# Nanobody changes at a helical face of an RsbRD domain

The surface this nanobody covers lies on helices of the RsbRD N-terminal domain-containing protein from an Acidobacteriota bacterium, and it mixes charged, polar and hydrophobic side chains. All structures and binding outcomes here are computed, and none comes from an experiment.

Target sequence: MTEEIRRLLRNGQETIVRTWTEKVTADRRIHTDESLSYLQLVDHIPQIVEELHEALGESRAEAQMIMQGREHGRQRWRQGYELKEVVRELTLLRVTLVEFIEHYRGALTPRPPEELARSFHRINVFMDDEIYRTVEAYLDASGNPQSN

Starting nanobody: QVQLVESGGGSVQAGGSLRLSCAASGRLASLGVVAWFRQAPGKERENVAVIDLILERTYYAESVKGRFTISRDNAKNTVYLQMNSLKPEDTAVYYCAADRFGSRLYSLSSGYAYWGQGTQVTVSS

In silico complex, binder last:
């Protein structure tokens, strides 16, 4: 199950990022994207998807897994995003990932339902950590006290 | 918006070979599925071959299995249909079709959002 999902993510990385940009540009809660080029808009999102692919493997270097989210948070501050826009776009990334995997569920090897549920749980925990670290780095860049 | 352009059609004697190309205007890696369909005069359009780029799987109509091979070249943003051992009943207009995601309806035209204009293949006896 996990290896099949990792293969979907590897093969579908560009599809996922493209779908995400469409959701972001259509979302009424995000406006700062309107002044960005495609490369500026995607920023570190492709790398975050790659981190998820690696995190679902058997090597789990959590500290390294959050490095791209930190840089993304700093960059969104520099780009003039509001914090709520940063959270919203990452929530849309979670939605995009879940919908992508769900679309291909019927093609996966049949397994007990709890195996897929565990994979979604791992993806959600990853995204929670990524959002947390992105917000932390955004706030640090803005000068808000977050750490000592 | 993806534009698809077919090429490589033409006339060939029975038993011959042709290779069709389907060039995509955007990055092929952003598409989930590419298929070839064909339509002979007076007949319904039918699926010939499918490549699912996410699942890395291929599917073939029974009438062409073992004779046709679908493949991809990401660097050229192109999908190919290698057609060997051609028969007169393979005579048709061949269409390239694609979608961003794989469909449960691989064999149905409604599963594909993007279509080329077609290329004629004629196999003489």
């Amino acid at each position: 199950m996990t290896e099949e999902i990792r293969r979907l993510l590897r093969n579908g990385q560009e599809t996922i990022v493209r779908t995400w940009t469409e959701k972001v540009t259509a979302d009424r809660r995000i406006h700062t994207d309107e002044s960005l080029s495609y490369l500026q808009l995607v920023d570190h999102i492709p790398q975050i998807v790659e981190e998820l692919h690696e995190a679902l493997g058997e090597s789990r270097a959590e500290a390294q897994m959050i490095m791209q989210g930190r840089e993304h948070g700093r960059q969104r501050w520099r780009q003039g995003y509001e914090l709520k826009e940063v959270v919203r776009e990452l929530t849309l990334l979670r939605v995009t990932l879940v919908e992508f995997i769900e679309h291909y569920r019927g093609a996966l090897t049949p397994r007990p339902p709890e195996e897929l549920a565990r994979s979604f749980h791992r993806i959600n925990v990853f995204m929670d950590d990524e959002i947390y670290r992105t917000v932390e780095a955004y706030l640090d860049a803005s000068g808000n006290p977050q750490s000592n | 918006q993806v534009q698809l352009v077919e090429s490589g059609g033409g006339s060939v004697q029975a038993g011959g070979s042709l290779r069709l190309s389907c060039a995509a205007s955007g990055r092929l890696a952003s598409l989930g599925v590419v298929a070839w369909f064909r339509q002979a005069p007076g007949k319904e359009r039918e699926n010939v071959a499918v490549i699912d780029l996410i699942l890395e799987r291929t599917y073939y109509a029974e009438s062409v299995k073992g004779r046709f091979t679908i493949s991809r070249d990401n660097a050229k943003n192109t999908v190919y249909l290698q057609m060997n051992s051609l028969k007169p009943e393979d005579t048709a207009v061949y269409y390239c079709a694609a979608d961003r995601f794989g469909s449960r309806l691989y064999s149905l035209s409604s599963g594909y959002a993007y279509w080329g204009q077609g290329t004629q293949v004629t196999v003489s006896s």

Numbering runs sequentially along each chain and follows no antibody scheme. Every change is in the binder, and target residues are identified as such.

In the starting model, the binder's CDR1 loop lies against target Glu14 and Thr15. CDR2 spans target Leu8, Asn11, Phe100, Tyr104 and Ala107, while CDR3 reaches from target Thr15 and Glu22 across to His103 and Tyr104. Each mutant is built from and compared with the current lead, initially the starting nanobody.

## p.Leu55Tyr

Is p.Leu55Tyr predicted to make the binder stickier?

Result: No, far less sticky. Leu55 in CDR2 rests against target Tyr104 and Ala107, whereas the mutant cannot be placed reliably. A larger, rigid ring may not fit there.

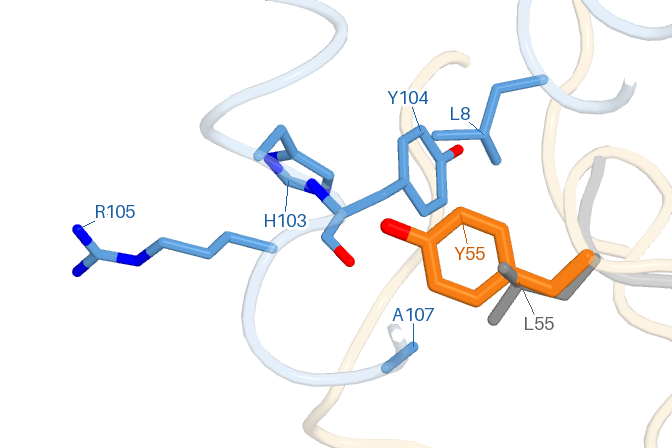
p.Leu55Tyr laid onto the earlier pose near target Tyr104 and Ala107, with the old side chain gray, the new one orange and target residues blue. Throughout, dashed lines are the polar contacts of just the one model drawn; only those that persist from model to model count as bonds in the text.

## p.Ser30Gln

Is p.Ser30Gln modelled as affinity-enhancing, affinity-reducing or affinity-neutral?

Result: Roughly affinity-neutral. Like serine, glutamine at this CDR1 position hydrogen-bonds through its backbone to target Thr15. It adds packing on target Glu14 and Arg18 and a hydrogen bond to target Tyr38, while binder Glu56 pairs with target Arg7. The extra contacts bring no clear gain, and the current lead stands.

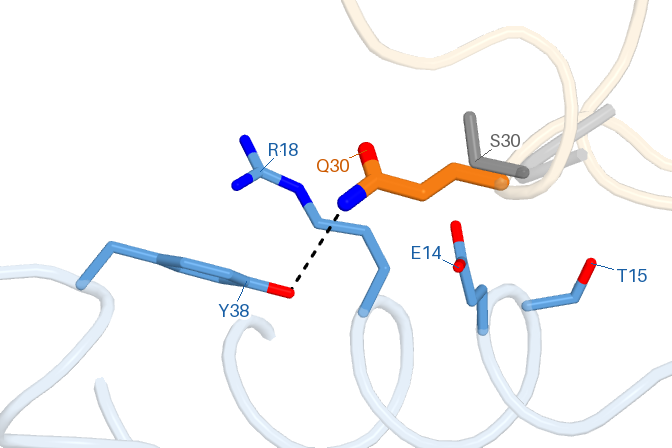
p.Ser30Gln with target Glu14, Thr15, Arg18 and Tyr38.

## p.Glu56Asp and p.Gly102Ser

What is the predicted binding outcome of p.Glu56Asp with p.Gly102Ser?

Result: Impaired binding. In the current lead, Glu56 in CDR2 leans on target Asn11, and the backbone of Gly102 in CDR3 hydrogen-bonds to target His103 and Tyr104. The mutant has no dependable pose, and this pair alone cannot show which change is responsible.

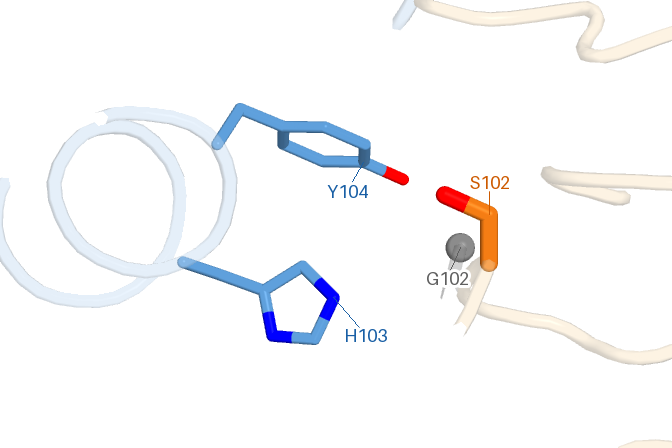
p.Gly102Ser with target His103 and Tyr104.

## p.Gly102Ser

Does p.Gly102Ser alone give a better, worse or equivalent binder in the model?

Result: About equivalent. Serine keeps the backbone hydrogen bond to target His103 but loses that to Tyr104, and binder Glu56 gains a salt bridge with target Arg7. The previous loss therefore probably stems from the shorter Asp56, alone or in combination. The current lead keeps glycine.

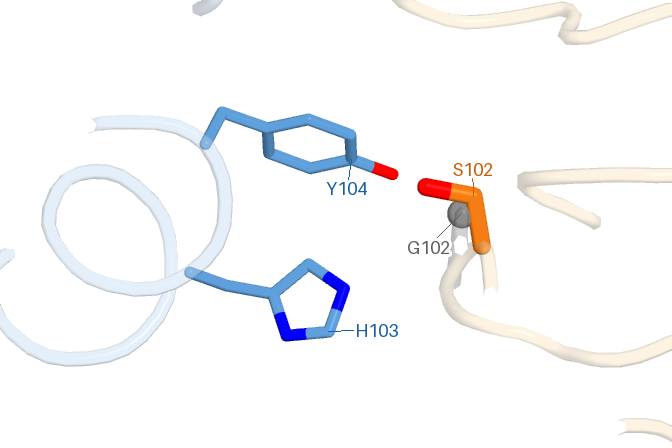
p.Gly102Ser beside target His103 and Tyr104.

## p.Ala29Val and p.Leu55Phe

Are p.Ala29Val and p.Leu55Phe together expected to hurt binding?

Result: Yes, binding suffers badly. Both add bulk at contact points, with Ala29 in CDR1 touching target Glu14 and Leu55 touching target Tyr104 and Ala107. No trustworthy pose emerges. The ring at 55 is suspect after the tyrosine result, but valine could also contribute.

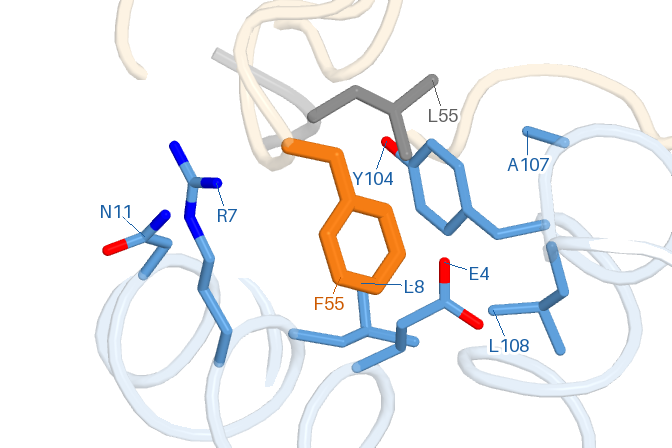
p.Leu55Phe among target residues including Leu8, Asn11, Tyr104 and Ala107.

## p.Ile54Ser

Is the p.Ile54Ser mutant predicted to bind more strongly?

Result: No, it is much weaker. Ile54 in CDR2 nestles against target Leu8, Phe100 and Tyr104, and its backbone hydrogen-bonds to target Asn11. With serine, the model finds no convincing placement. A small polar side chain probably leaves this hydrophobic patch unfilled.

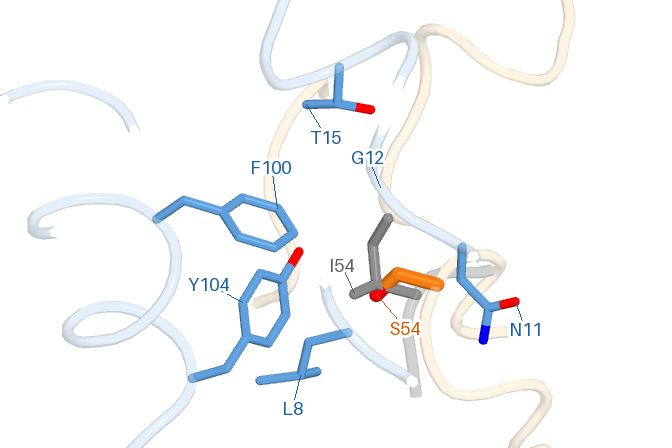
p.Ile54Ser laid onto the earlier pose near target Leu8, Asn11, Phe100 and Tyr104.

## p.Leu53Gln

Does p.Leu53Gln make the binder stickier in the prediction?

Result: Yes, stickier. Leu53 in CDR2 only grazes target Asn11, whereas glutamine hydrogen-bonds to that residue's backbone. Binder Ile54 gains packing on target Gly12 and Thr15, and binder Glu56 forms a salt bridge with target Arg10, although binder Arg27 stops packing on target Glu14. The amide plausibly seats the loop better. This mutant becomes the current lead.

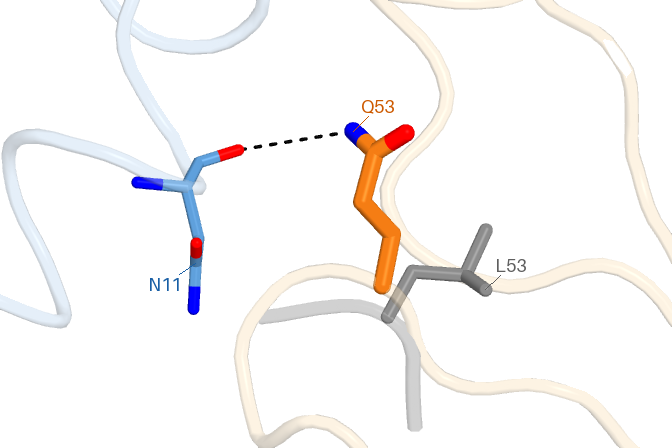
p.Leu53Gln with target Asn11.

## p.Gly32Tyr and p.Phe101Gln

How is the computed effect of p.Gly32Tyr with p.Phe101Gln on affinity best classed?

Result: Strongly affinity-reducing. Gly32 in CDR1 just brushes target Thr15, and Phe101 in CDR3 lies against target Thr15, Phe100, His103 and Tyr104. The mutant's position is uncertain. Crowding at 32, lost hydrophobic packing at 101, or both could be the cause.

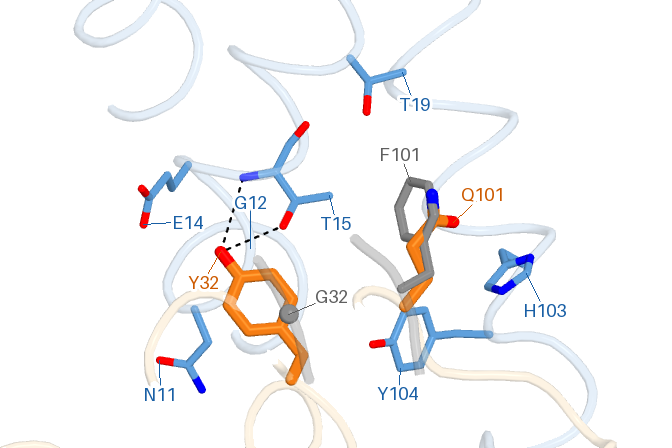
p.Gly32Tyr and p.Phe101Gln near target Thr15, His103 and Tyr104.

## p.Leu55Phe

What happens to modelled binding with p.Leu55Phe alone?

Result: Severely impaired binding. The leucine contacts with target Tyr104 and Ala107 again give way to an unreliable pose. Phenylalanine lacks tyrosine's hydroxyl yet also fares badly, which points to the size or shape of the ring.

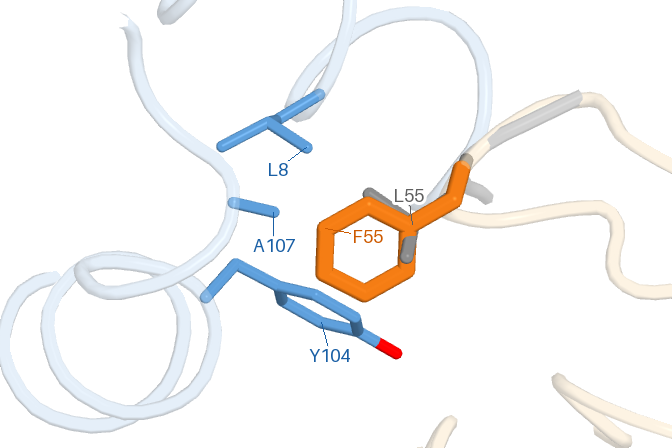
p.Leu55Phe laid onto the earlier pose near target Leu8, Tyr104 and Ala107.

## p.Ile54Val

Does the prediction rate p.Ile54Val a better, worse or equivalent binder?

Result: A worse binder. Valine keeps the backbone hydrogen bond to target Asn11 and the packing on target Phe100 and Tyr104, but trades target Gly12 and Thr15 for Leu8. Binder Arg27 regains packing on target Glu14. Taken with serine, this suggests the site needs isoleucine's full hydrophobic volume.

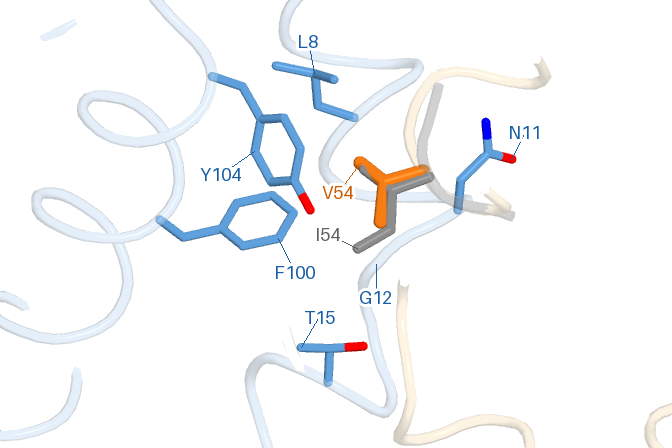
p.Ile54Val with target Leu8, Asn11, Gly12, Thr15, Phe100 and Tyr104.

## p.Gln53Val and p.Arg57Phe

Would p.Gln53Val with p.Arg57Phe be expected to harm binding?

Result: Yes, severely. Valine has no amide to offer the backbone of target Asn11, though its own backbone bonds to that residue. Arg57 in CDR2 skims target Ala107, while phenylalanine finds no lasting contact. The whole pose moves, and the two effects cannot be separated.

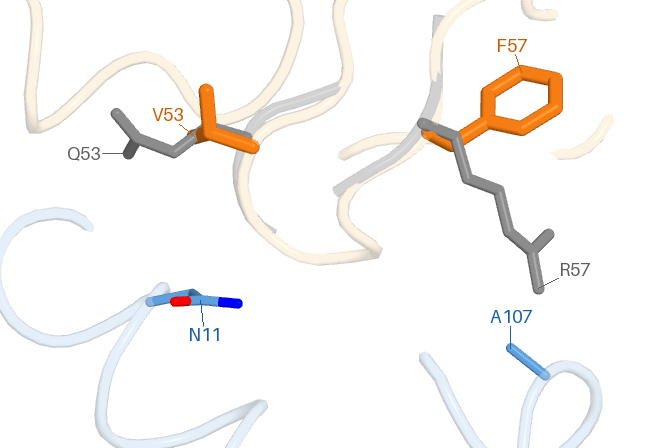
p.Gln53Val and p.Arg57Phe with target Asn11 and Ala107.

## p.Ser30Leu

Is the p.Ser30Leu mutant computed to be a stronger binder?

Result: No, it is weaker. In the current lead, Ser30 touches target Glu14 and Arg18 and bonds through its backbone to target Thr15. Leucine does the same, and binder Arg57 gains a hydrogen bond to the backbone of target Ala107. However, binder Ala29 leaves target Glu14, and binder Ile54 leaves target Gly12 and Thr15. Hydrophobic bulk here may unseat other contacts.

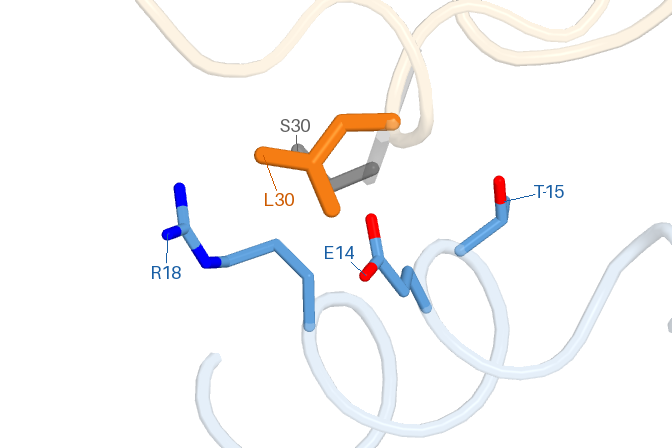
p.Ser30Leu with target Glu14, Thr15 and Arg18.

## p.Ser30Arg and p.Gly32Asp

Are p.Ser30Arg and p.Gly32Asp predicted to make the binder stickier?

Result: No, less sticky. Arg30 forms a salt bridge with target Glu14 and bonds to the backbone of target Asn11, while Asp32 takes over from Ser30 in hydrogen-bonding to target Thr15. But binder Arg27 loses its salt bridge with target Glu14, binder Ala29 its packing there, and binder Ile54 its contact with target Gly12. The new interactions seem to displace existing ones, though neither change is isolated.

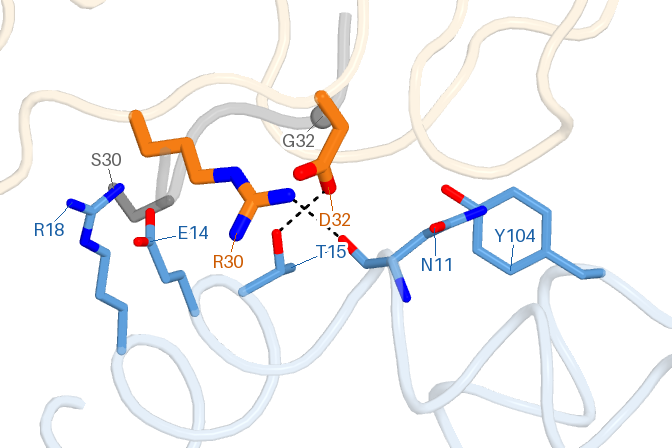
p.Ser30Arg and p.Gly32Asp near target Asn11, Glu14, Thr15 and Arg18.

## p.Ser30Ala

Does p.Ser30Ala enhance, reduce or preserve predicted affinity?

Result: It roughly preserves it. Alanine gives up contact with target Glu14 but retains packing on target Arg18 and the backbone hydrogen bond to target Thr15. Serine's hydroxyl appears dispensable, and the current lead is unchanged.

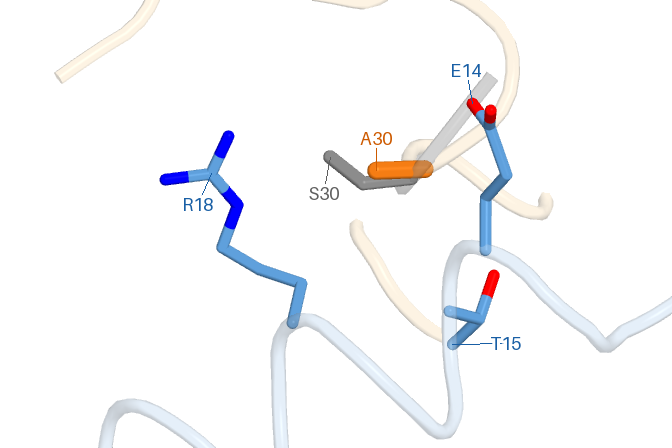
p.Ser30Ala with target Glu14, Thr15 and Arg18.

## p.Ser30Pro

How does modelled binding respond to p.Ser30Pro?

Result: Greatly impaired binding. Proline still touches target Glu14 and Arg18, but the backbone hydrogen bond to target Thr15 disappears. Binder Arg27 and Ala29 lose their hold on target Glu14, and binder Ile54 leaves target Gly12. Proline has no backbone NH and restricts loop geometry, either of which could explain this.

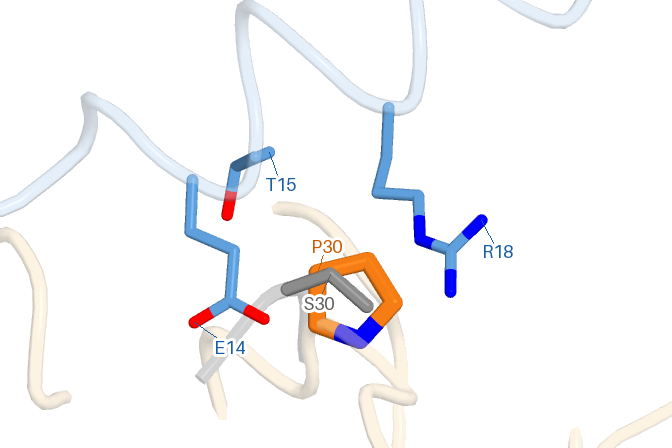
p.Ser30Pro with target Glu14, Thr15 and Arg18.

## p.Ser30Thr

Is p.Ser30Thr a better, worse or equivalent binder by prediction?

Result: A better binder. Threonine matches serine's packing on target Glu14 and Arg18 and its backbone hydrogen bond to target Thr15, so the contacts do not explain the gain. The added methyl might tighten the fit or steady the loop. This mutant becomes the current lead.

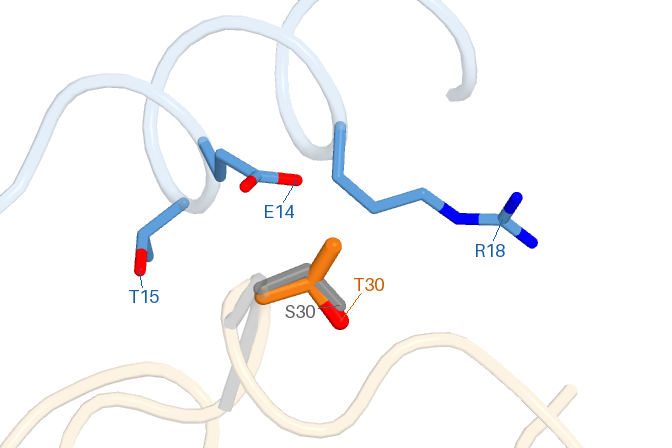
p.Ser30Thr with target Glu14, Thr15 and Arg18.

## p.Thr58Ile and p.Phe101Met

Is binding expected to suffer from p.Thr58Ile with p.Phe101Met?

Result: No, it improves. Neither threonine nor isoleucine at 58 in CDR2 touches the target consistently. Met101 keeps phenylalanine's packing on target Phe100, His103 and Tyr104 but not Thr15, and binder Arg100 stops touching target Thr19. Flexible methionine may fit better, or Ile58 may act indirectly, but the contacts leave the gain unexplained. Both changes enter the current lead.

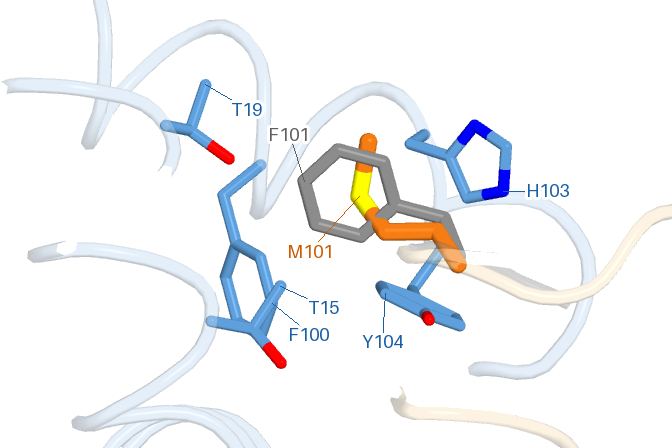
p.Phe101Met with target Thr15, Thr19, Phe100, His103 and Tyr104.

## p.Ala29Ser and p.Met101Phe

Do p.Ala29Ser and p.Met101Phe give a stronger binder in the model?

Result: No, a weaker one. Ser29 adds a hydrogen bond to its packing on target Glu14, and Phe101 restores contact with target Thr15. The loss fits a preference for methionine at 101, but serine could equally be responsible. The current lead stays.

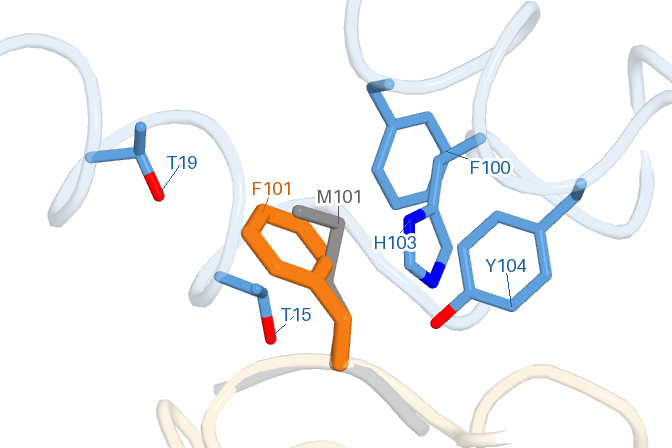
p.Met101Phe with target Thr15, Thr19, Phe100, His103 and Tyr104.

## The final design

The best design carries p.Ser30Thr, p.Leu53Gln, p.Thr58Ile and p.Phe101Met. It is predicted to bind far better than the starting nanobody, with moderate confidence in the modelled interface.

Final nanobody: QVQLVESGGGSVQAGGSLRLSCAASGRLATLGVVAWFRQAPGKERENVAVIDQILERIYYAESVKGRFTISRDNAKNTVYLQMNSLKPEDTAVYYCAADRMGSRLYSLSSGYAYWGQGTQVTVSS

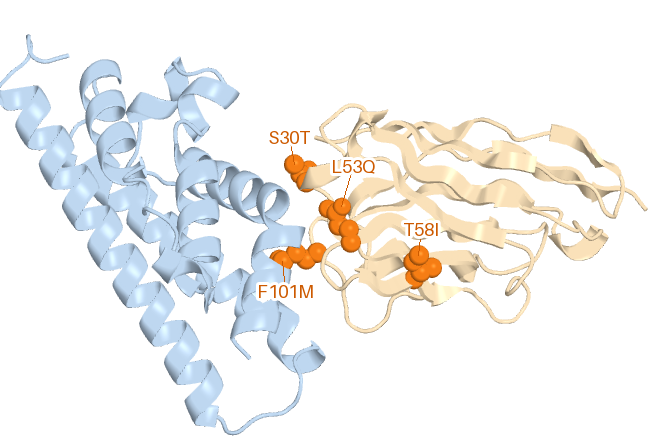
The whole final complex, with the target pale blue, the binder pale orange and side chains that differ from the start as orange spheres.

## What this target wants from a binder

The predictions favor closely fitted, non-aromatic hydrophobic side chains around target Phe100 and Tyr104, with isoleucine at binder position 54 and leucine at 55. Methionine at 101 covers target His103 as well, although its benefit is seen only together with Ile58.

At the polar border, they favor glutamine at binder position 53, beside target Asn11, and threonine at 30, with its backbone bonded to target Thr15. The final model also retains salt bridges from binder Arg27 to target Glu14, binder Glu56 to target Arg7, and binder Arg100 to target Glu22. Small residues remain at binder positions 29, 32 and 102.

The predictions argue against aromatic rings at binder position 55, smaller side chains at 54, and leucine or especially proline at 30. Extra contacts alone are a poor guide, particularly when they displace those already holding the loops against the helices.